The target is an archaeal DUF4258 domain-containing protein.

Target sequence: MRDIHSLPILFTTHAAMALLERFKLDLDEAKHCIKTARIEKPIEKDGSIGILQSSSGIYKIRFVCTIKRNTPVIITAEECQ

Starting antibody Fv, with VH and VL each numbered sequentially: VH: QVQLVQSGAELKKPGSSVKVSCKASGYTFTDHSINWVKQAPGQGLEWIGRILGFFGITHYNQDFKDKATLTVDKSTNTAYMELSSLRSEDTAVYYCARSHSFSGFDWGQGTLVTVSS VL: DIQMTQSPSTLSASVGDRVTITCKASENIKNFLSWYQQKPGKAPKLLIYGATSLHTGVPSRFSGSGSGTDFTLTISSLQPDDFATYYCGQRGYDPATFGQGTKVEVK

Predicted starting complex, target first:
Amino acid sequence: MRDIHSLPILFTTHAAMALLERFKLDLDEAKHCIKTARIEKPIEKDGSIGILQSSSGIYKIRFVCTIKRNTPVIITAEECQ
Amino acid sequence: QVQLVQSGAELKKPGSSVKVSCKASGYTFTDHSINWVKQAPGQGLEWIGRILGFFGITHYNQDFKDKATLTVDKSTNTAYMELSSLRSEDTAVYYCARSHSFSGFDWGQGTLVTVSS
Amino acid sequence: DIQMTQSPSTLSASVGDRVTITCKASENIKNFLSWYQQKPGKAPKLLIYGATSLHTGVPSRFSGSGSGTDFTLTISSLQPDDFATYYCGQRGYDPATFGQGTKVEVK
């Protein structure tokens, strides 16, 4: 299982829009939240879906991600329930 | 060192347009939003909108949606704001500002736009 | 829109005074509140971010407190350089909004 916390992070256009619209976060701020996020669902192989949850009391963000060519890609972000 | 350097003052006639530039340095331009803020003479601060450098994603204050157009040039790390159909009430100092630290802004030096007959 | 209301609008003070400026948000903005100082002809300068965190290079006589809707900027001992207009601002919700400003002037 790959430790997404240690990898450079990319965002889809949809994820960037979701972060700005829903949480008013730019990409640098989102990267900060991801670096400290808890792994809820690990990415088992390239193309599989993983889920990270922010552990911060300020933000309750669920990041939906995958790995493409050994690079983590954030697909969307949503509010945790 | 984060720096936002804006273009110089503009004197414009009603009905014309103006394009203000904001050149950024000292950080990863594409990871941060550039915001624009109006300060009319002797008045407070009014947010115009923001643009995210990486994708050019914009959000506008509804009050400025038909007045301002925000763009970026990633190759020069420069943000632009164009104001259209200028009127005397558009006379103000316009600031660009980088979003950071979840709540803060780092400000450019401002650009005075004067609209007079 | 989230309204930011500062009190007082104008404050007369002497060097050495403890100065307190308040900012009230019309809705809960958590700690996504910043304070700015502005002198005539100059851009706003970030003092406090995250309601309580001192920005790099800002003197320790400045402090921020509060969360949610009620926030305070305090200058523990006013200095000559501190006569200026102060703004609170939030960008947790669109549109980003600012208080109307508090002018701190010499008594």

Every structure and binding outcome here comes from computation, and none is measured.

Trial 1 is VH L52→F/S99→N, in CDR-H2 and CDR-H3. The starting design has no reliable placement on the target, so neither old residue has known contacts. The variant underperforms in silico. It cannot be placed either, which leaves the drop unexplained, and the start remains the working design.

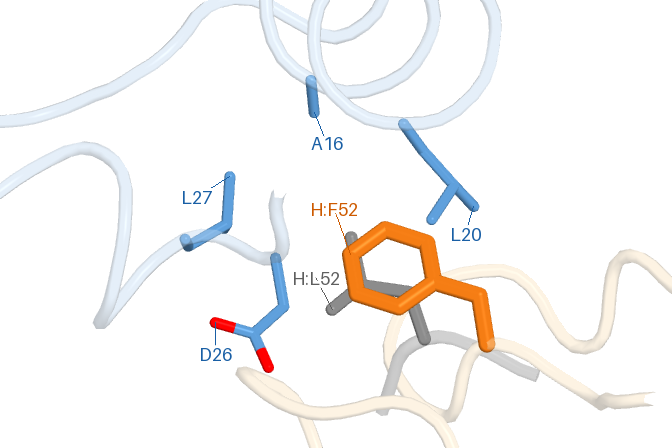
VH L52→F near target A16, L20, D26 and L27, with the old side chain gray, the new one orange and target residues blue. Each close-up shows one of several predicted models, with close polar atoms joined by dashes; some don't hold up in repeat predictions, and the text doesn't count them.

Trial 2 is VH S33→A/F55→G, in CDR-H1 and CDR-H2, again with no old contacts to go on. The pair is predicted to strengthen binding greatly and gives the new working design. A defined interface appears, in which the backbone of VH A33 hydrogen-bonds to target D26, while VH G55 makes no lasting contact. Trading a bulky ring for flexible glycine may let CDR-H2 settle against the target, but either substitution could be responsible.

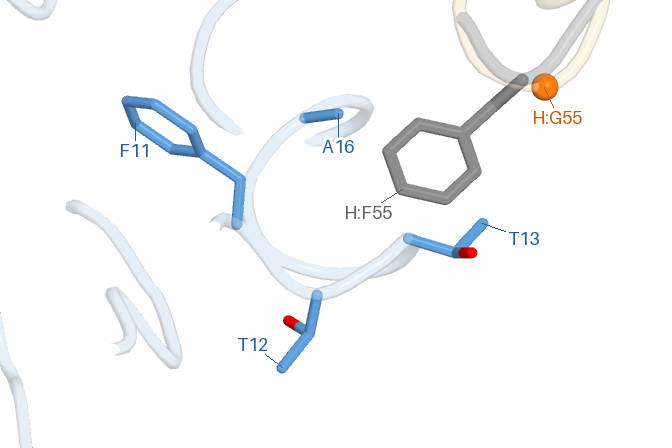
VH F55→G beside target F11, T12, T13 and A16.

Trial 3 combines VH A33→L/F54→N/I57→L with VL R91→K. VH A33 makes the backbone bond to target D26, VH F54 rests against target T12, T13, A16 and L27, and VH I57 covers target A16, M17 and L20. In CDR-L3, VL R91 forms a salt bridge with target E29 and hydrogen-bonds to the target K24 backbone. Predicted binding is much weaker, and the model no longer settles on a position. Leucine may crowd the close backbone approach, and lysine keeps arginine's charge without its forked hydrogen-bonding group, but no culprit is isolated.

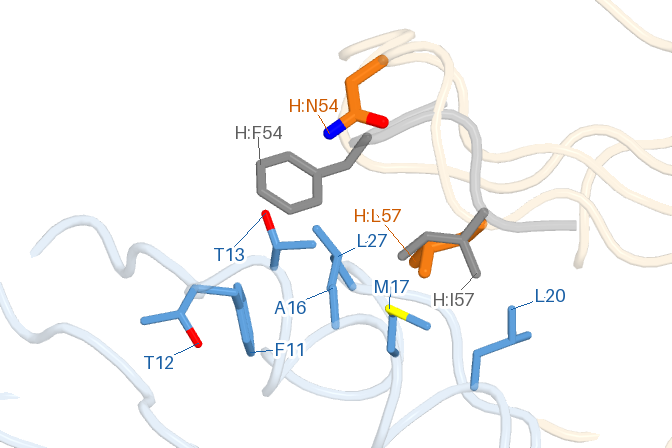
VH I57→L/F54→N with target T12, T13, A16, M17, L20 and L27.

Trial 4 tests VH D31→P/F54→Y with VL F32→M/D94→K. VH D31 makes backbone hydrogen bonds with target L27 and D28 and a salt bridge with target K31, despite lying near the like charge of D28. VH F54 has the contacts just described, VL F32 lies against target I58 and Y59, and VL D94 pairs with target K24. The variant underperforms badly in silico and loses its defined placement. Both acidic partners for the target's lysines are gone, which is a plausible cause. Proline also lacks a backbone NH, and VL K94 would face another positive charge.

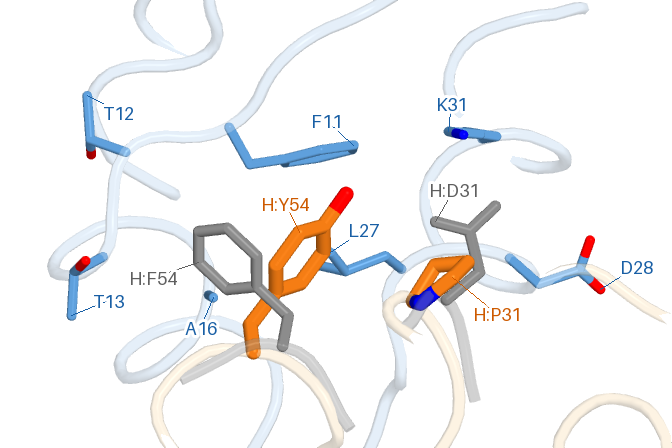
VH F54→Y/D31→P overlaid on the earlier design's pose, near target T13, A16, L27, D28 and K31.

Trial 5 pairs VH L52→I with VL N31→S. The leucine contacts target L20 and D26, and the CDR-L1 asparagine contacts target I58. These conservative changes are predicted to impair binding severely. VH I52 keeps the old contacts and adds target L27, while the shorter VL S31 only grazes I58. The contacts do not account for so large a drop.

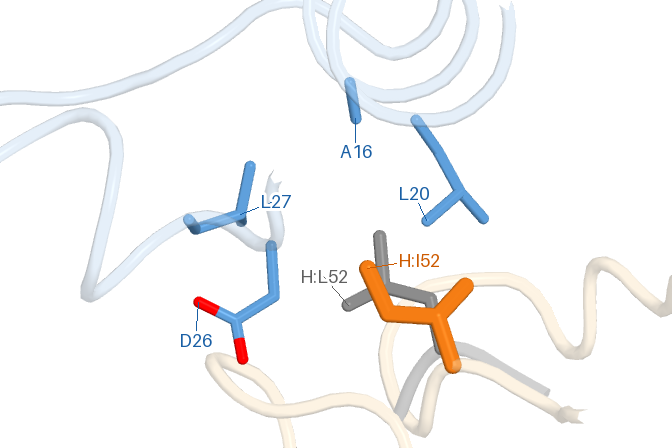
VH L52→I among target A16, L20, D26 and L27.

Trial 6 makes VH H32→Y/R50→P/F54→R/S99→T. VH H32 leans on target D28, and VH R50 touches target L20 while sitting near the positive target K24. VH F54 covers the patch around target A16, and VH S99 skims target D26 and E29. Predicted binding is about unchanged, so the working design stays. VH Y32 and T99 hydrogen-bond to target D28 and D26 respectively, and VH P50 keeps the L20 contact without the charge. VH R54 trades the ring's packing for a bond to the target F11 backbone. Elsewhere, packing shifts, with VH D31 losing its fit against target L27 and D28. Gains and losses may simply cancel.

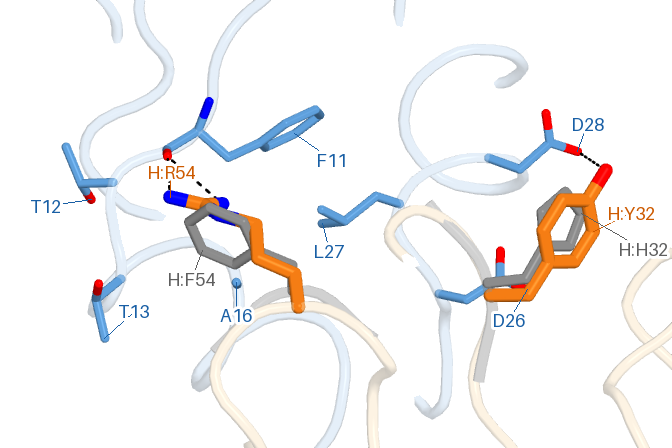
VH F54→R/H32→Y with target F11, T13, A16, L27 and D28.

Trial 7 joins VH I57→L/S103→I to VL K30→N. VH I57 sits on the helical target residues A16, M17 and L20, VH S103 has no consistent contact, and VL K30 brushes target I58. In silico the variant underperforms by a wide margin, with no dependable binding position. The old contacts offer little explanation, though a branched side chain at VH 103 might reshape CDR-H3.

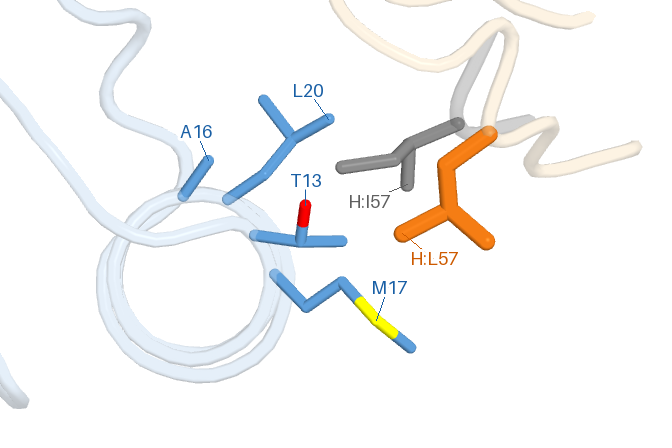
VH I57→L overlaid on the earlier design's pose, beside target T13, A16, M17 and L20.

Trial 8 is VH A33→S/F54→G/I57→L/H100→F. The first three residues hold target D26 and the surface around target A16, while VH H100 just reaches target E29. The set is predicted to weaken binding sharply, and its placement becomes uncertain. Glycine removes the side chain at VH 54 with nothing to replace its contacts, a possible cause. Serine's return at VH 33 comes with too many other changes to judge.

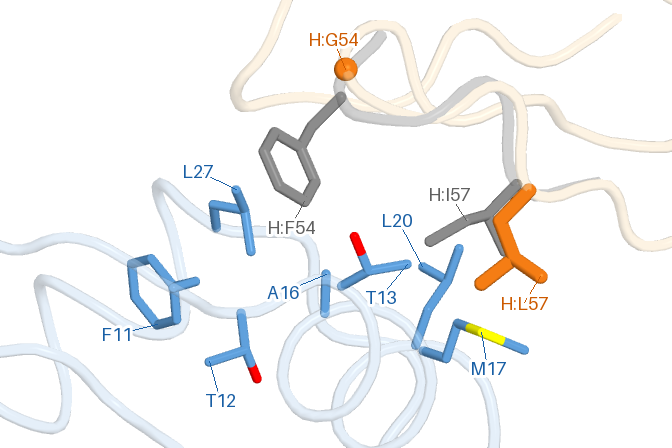
VH F54→G/I57→L overlaid on the earlier design's pose, with target T12, T13, A16, M17, L20 and L27.

Trial 9 is VH H32→F/F102→R. The histidine contacts target D28. The CDR-H3 phenylalanine nestles among target L25, E29, C33 and Y59, and its backbone hydrogen-bonds to E29. A large loss of binding is predicted, and no clear pose survives. Putting a charge into that largely nonpolar site is the likelier cause, since an aromatic ring at VH 32 was tolerated in trial 6.

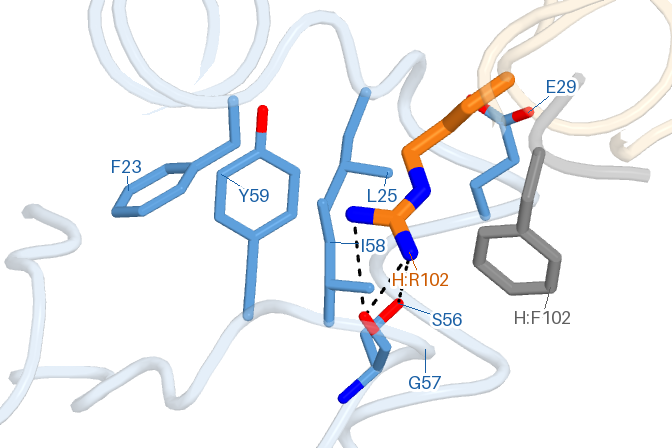
VH F102→R near target L25, E29, S56, I58 and Y59.

Trial 10 couples VH S101→Q with VL R91→W. The serine makes glancing contact with target E29, while the arginine holds both E29 and the target K24 backbone. This variant underperforms heavily in silico and cannot be placed reliably. Tryptophan cannot form the salt bridge. Together with the lysine variant in trial 3, that suggests arginine itself matters, although neither change was made alone.

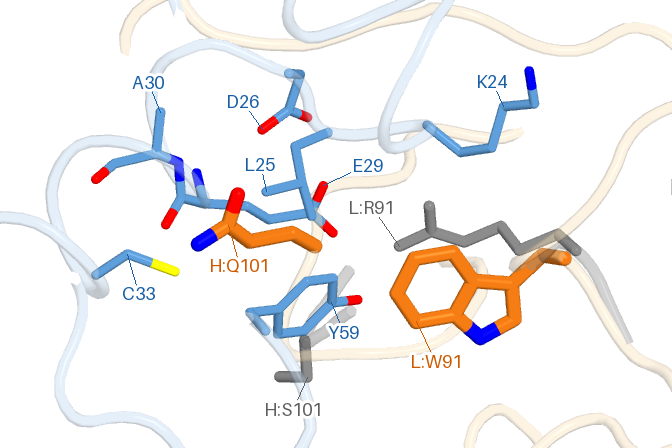
VH S101→Q and VL R91→W overlaid on the earlier design's pose, around target K24, L25, D26 and E29.

Trial 11 brings together VH S99→N and VL F32→H. The serine hardly reaches target D26 and E29, and the phenylalanine lies against target I58 and Y59. The pair is predicted to improve binding and is carried into the working design. VH N99 contacts both acids and hydrogen-bonds to E29, VL H32 keeps the old ring's contacts, and VH L52 loses touch with target D26. The longer amide probably spans a gap that serine leaves. The same substitution appeared in trial 1, but with a different partner and no defined interface.

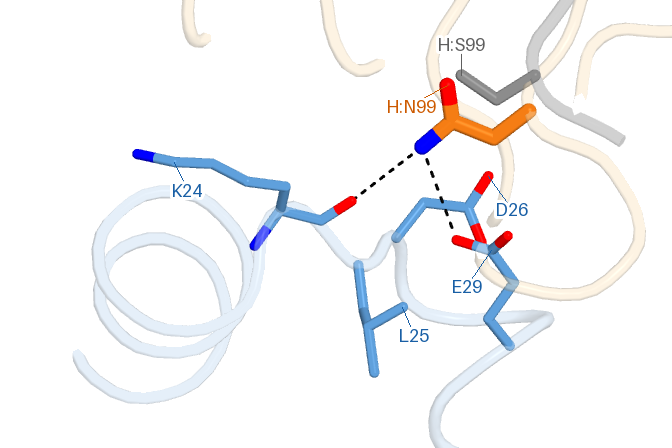
VH S99→N next to target K24, L25, D26 and E29.

Trial 12 makes VH I57→L/H100→Y/S101→N and VL I29→L. VH I57 covers target A16, M17 and L20, VH H100 and S101 graze target E29, and VL I29 has no regular contact. The variant outperforms the working design in silico and replaces it. VH L57 keeps A16 and M17, VH Y100 and N101 still only graze E29, and VL L29 brushes target I58. Nearby, VH F102 gains target S56, VH L52 swaps target L20 for D26, and VL N31 and H32 lose packing on target I58 and Y59 respectively. No single contact explains the gain. Leucine at VH 57 is tolerated here, so its companions probably drove the losses in trials 3, 7 and 8.

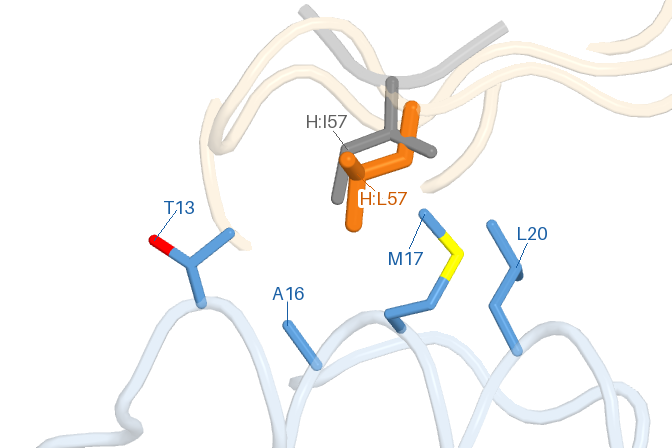
VH I57→L against target T13, A16, M17 and L20.

Trial 13 is VH H32→R/A33→K, replacing the residues that touch target D28 and bond to target D26. Binding is predicted to be far weaker, and the pose is no longer defined. Positive charges might seem to suit these acids, but VH 33 binds through its backbone, and a long side chain may obstruct that approach.

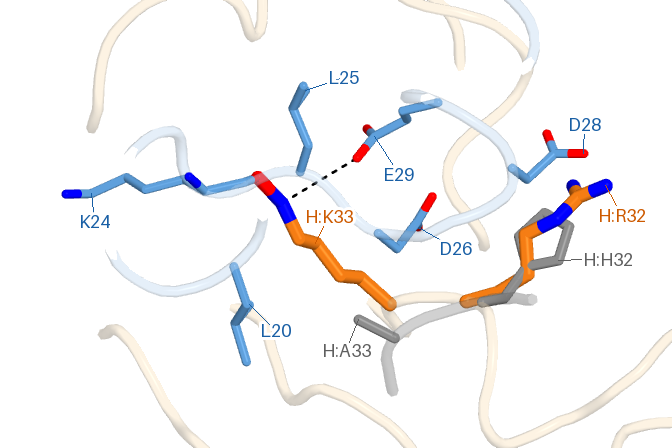
VH A33→K/H32→R near target K24, D26, D28 and E29.

Trial 14 combines VH R50→P with VL H32→M/Y93→F. VH R50 now contacts target L20 and bonds to its backbone, still close to target K24. VL H32 touches target G57 and I58 and bonds to the backbones of target S56 and I58, and VL Y93 rests on I58. The three substitutions are predicted to strengthen binding and enter the working design. VH P50 retains the L20 packing, and VL M32 and F93 keep their predecessors' packing. The old side chains' hydrogen bonds go, while VL R91 regains its bond to the K24 backbone. Less repulsion near K24 and a more nonpolar surface around I58 may both contribute.

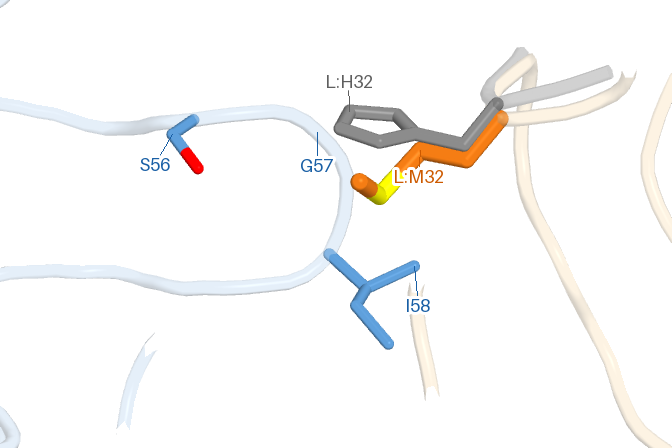
VL H32→M beside target S56, G57 and I58.

Trial 15 tests VH L52→I/F54→W with VL K30→I. VH L52 contacts target D26 and L27, VH F54 contacts target A16 and L27, and VL K30 lies along target I58. The changes are predicted to impair binding greatly and leave no trustworthy placement. Isoleucine at VH 52 also accompanied the drop in trial 5, so its branch close to the backbone may fit poorly, though the other two substitutions could share the blame.

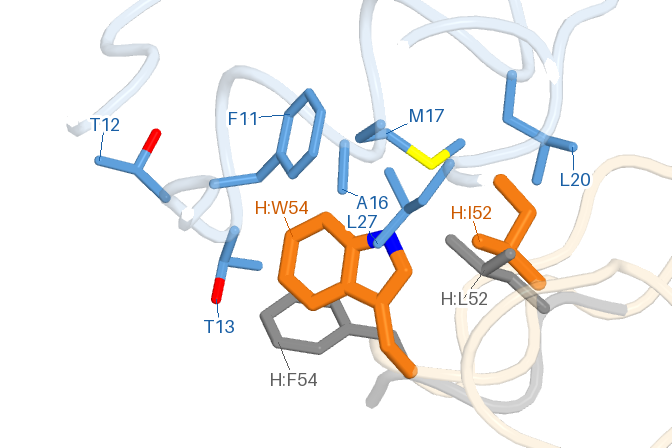
VH F54→W/L52→I overlaid on the earlier design's pose, with target T13, A16, L20 and L27.

Trial 16 is VH L52→A/F102→W with VL K30→T/G92→I. VH L52 touches target D26 and L27, and VH F102 sits among target L25, E29, H32, C33 and S56. VL K30 contacts target I58, and the VL G92 backbone bonds to target Y59. The variant markedly underperforms in silico. VH A52 merely brushes target L20, and VH W102 keeps its backbone bond to E29 but loses L25 and S56. VL T30 and I92 both contact target G57 and I58, while VL M32 shifts from I58 to S56. The added VL packing apparently cannot offset an underfilled site at VH 52 and a poorly fitting ring at VH 102.

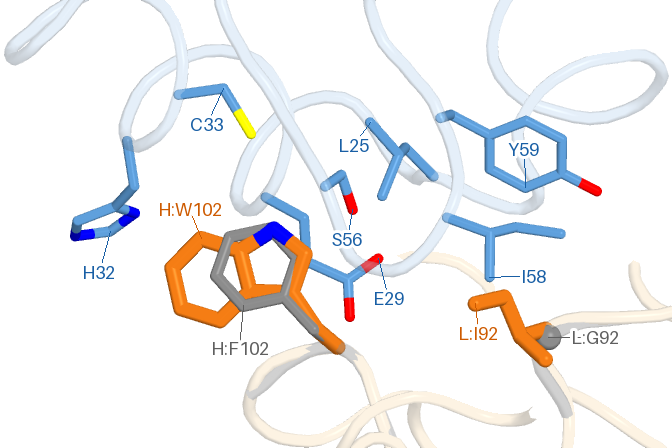
VH F102→W and VL G92→I with target L25, E29, H32, C33, S56, I58 and Y59.

The best design overall comes from trial 14 and far outperforms the start in silico, with a confidently modelled interface. It carries VH S33→A/R50→P/F55→G/I57→L/S99→N/H100→Y/S101→N and VL I29→L/F32→M/Y93→F.

Final sequence: VH: QVQLVQSGAELKKPGSSVKVSCKASGYTFTDHAINWVKQAPGQGLEWIGPILGFGGLTHYNQDFKDKATLTVDKSTNTAYMELSSLRSEDTAVYYCARNYNFSGFDWGQGTLVTVSS VL: DIQMTQSPSTLSASVGDRVTITCKASENLKNMLSWYQQKPGKAPKLLIYGATSLHTGVPSRFSGSGSGTDFTLTISSLQPDDFATYYCGQRGFDPATFGQGTKVEVK

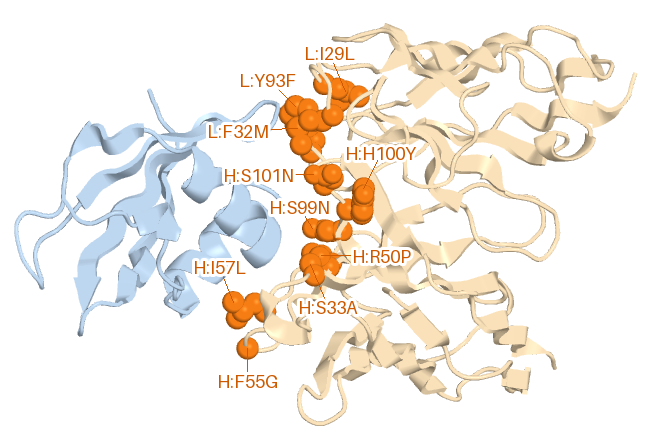
The final complex, with the target pale blue, the binder pale orange and side chains that differ from the start as orange spheres.

The predictions favor a binder that grips the target's K24–K31 stretch with polar contacts. Aspartates at VH 31 and VL 94 meet target K31 and K24, arginine at VL 91 and asparagine at VH 99 hold target E29, and a small residue at VH 33 bonds to target D26 through its backbone.

Around that stretch, they favor nonpolar side chains of well-matched size. VH P50, L52, F54 and L57, with glycine at VH 55, cover target T13, A16, M17, L20 and L27. VH F102 fills the site by target L25 and C33, and VL M32 and F93 surround target I58.

The changes to avoid are bulk at VH 33, replacing VH L52, VH F102 or VL R91, and removing the aspartates that face the target's lysines. Most replacements of VH F54 also fared badly, with arginine tolerated in one combination. Since every trial changed several residues at once, these preferences for individual positions remain inferences.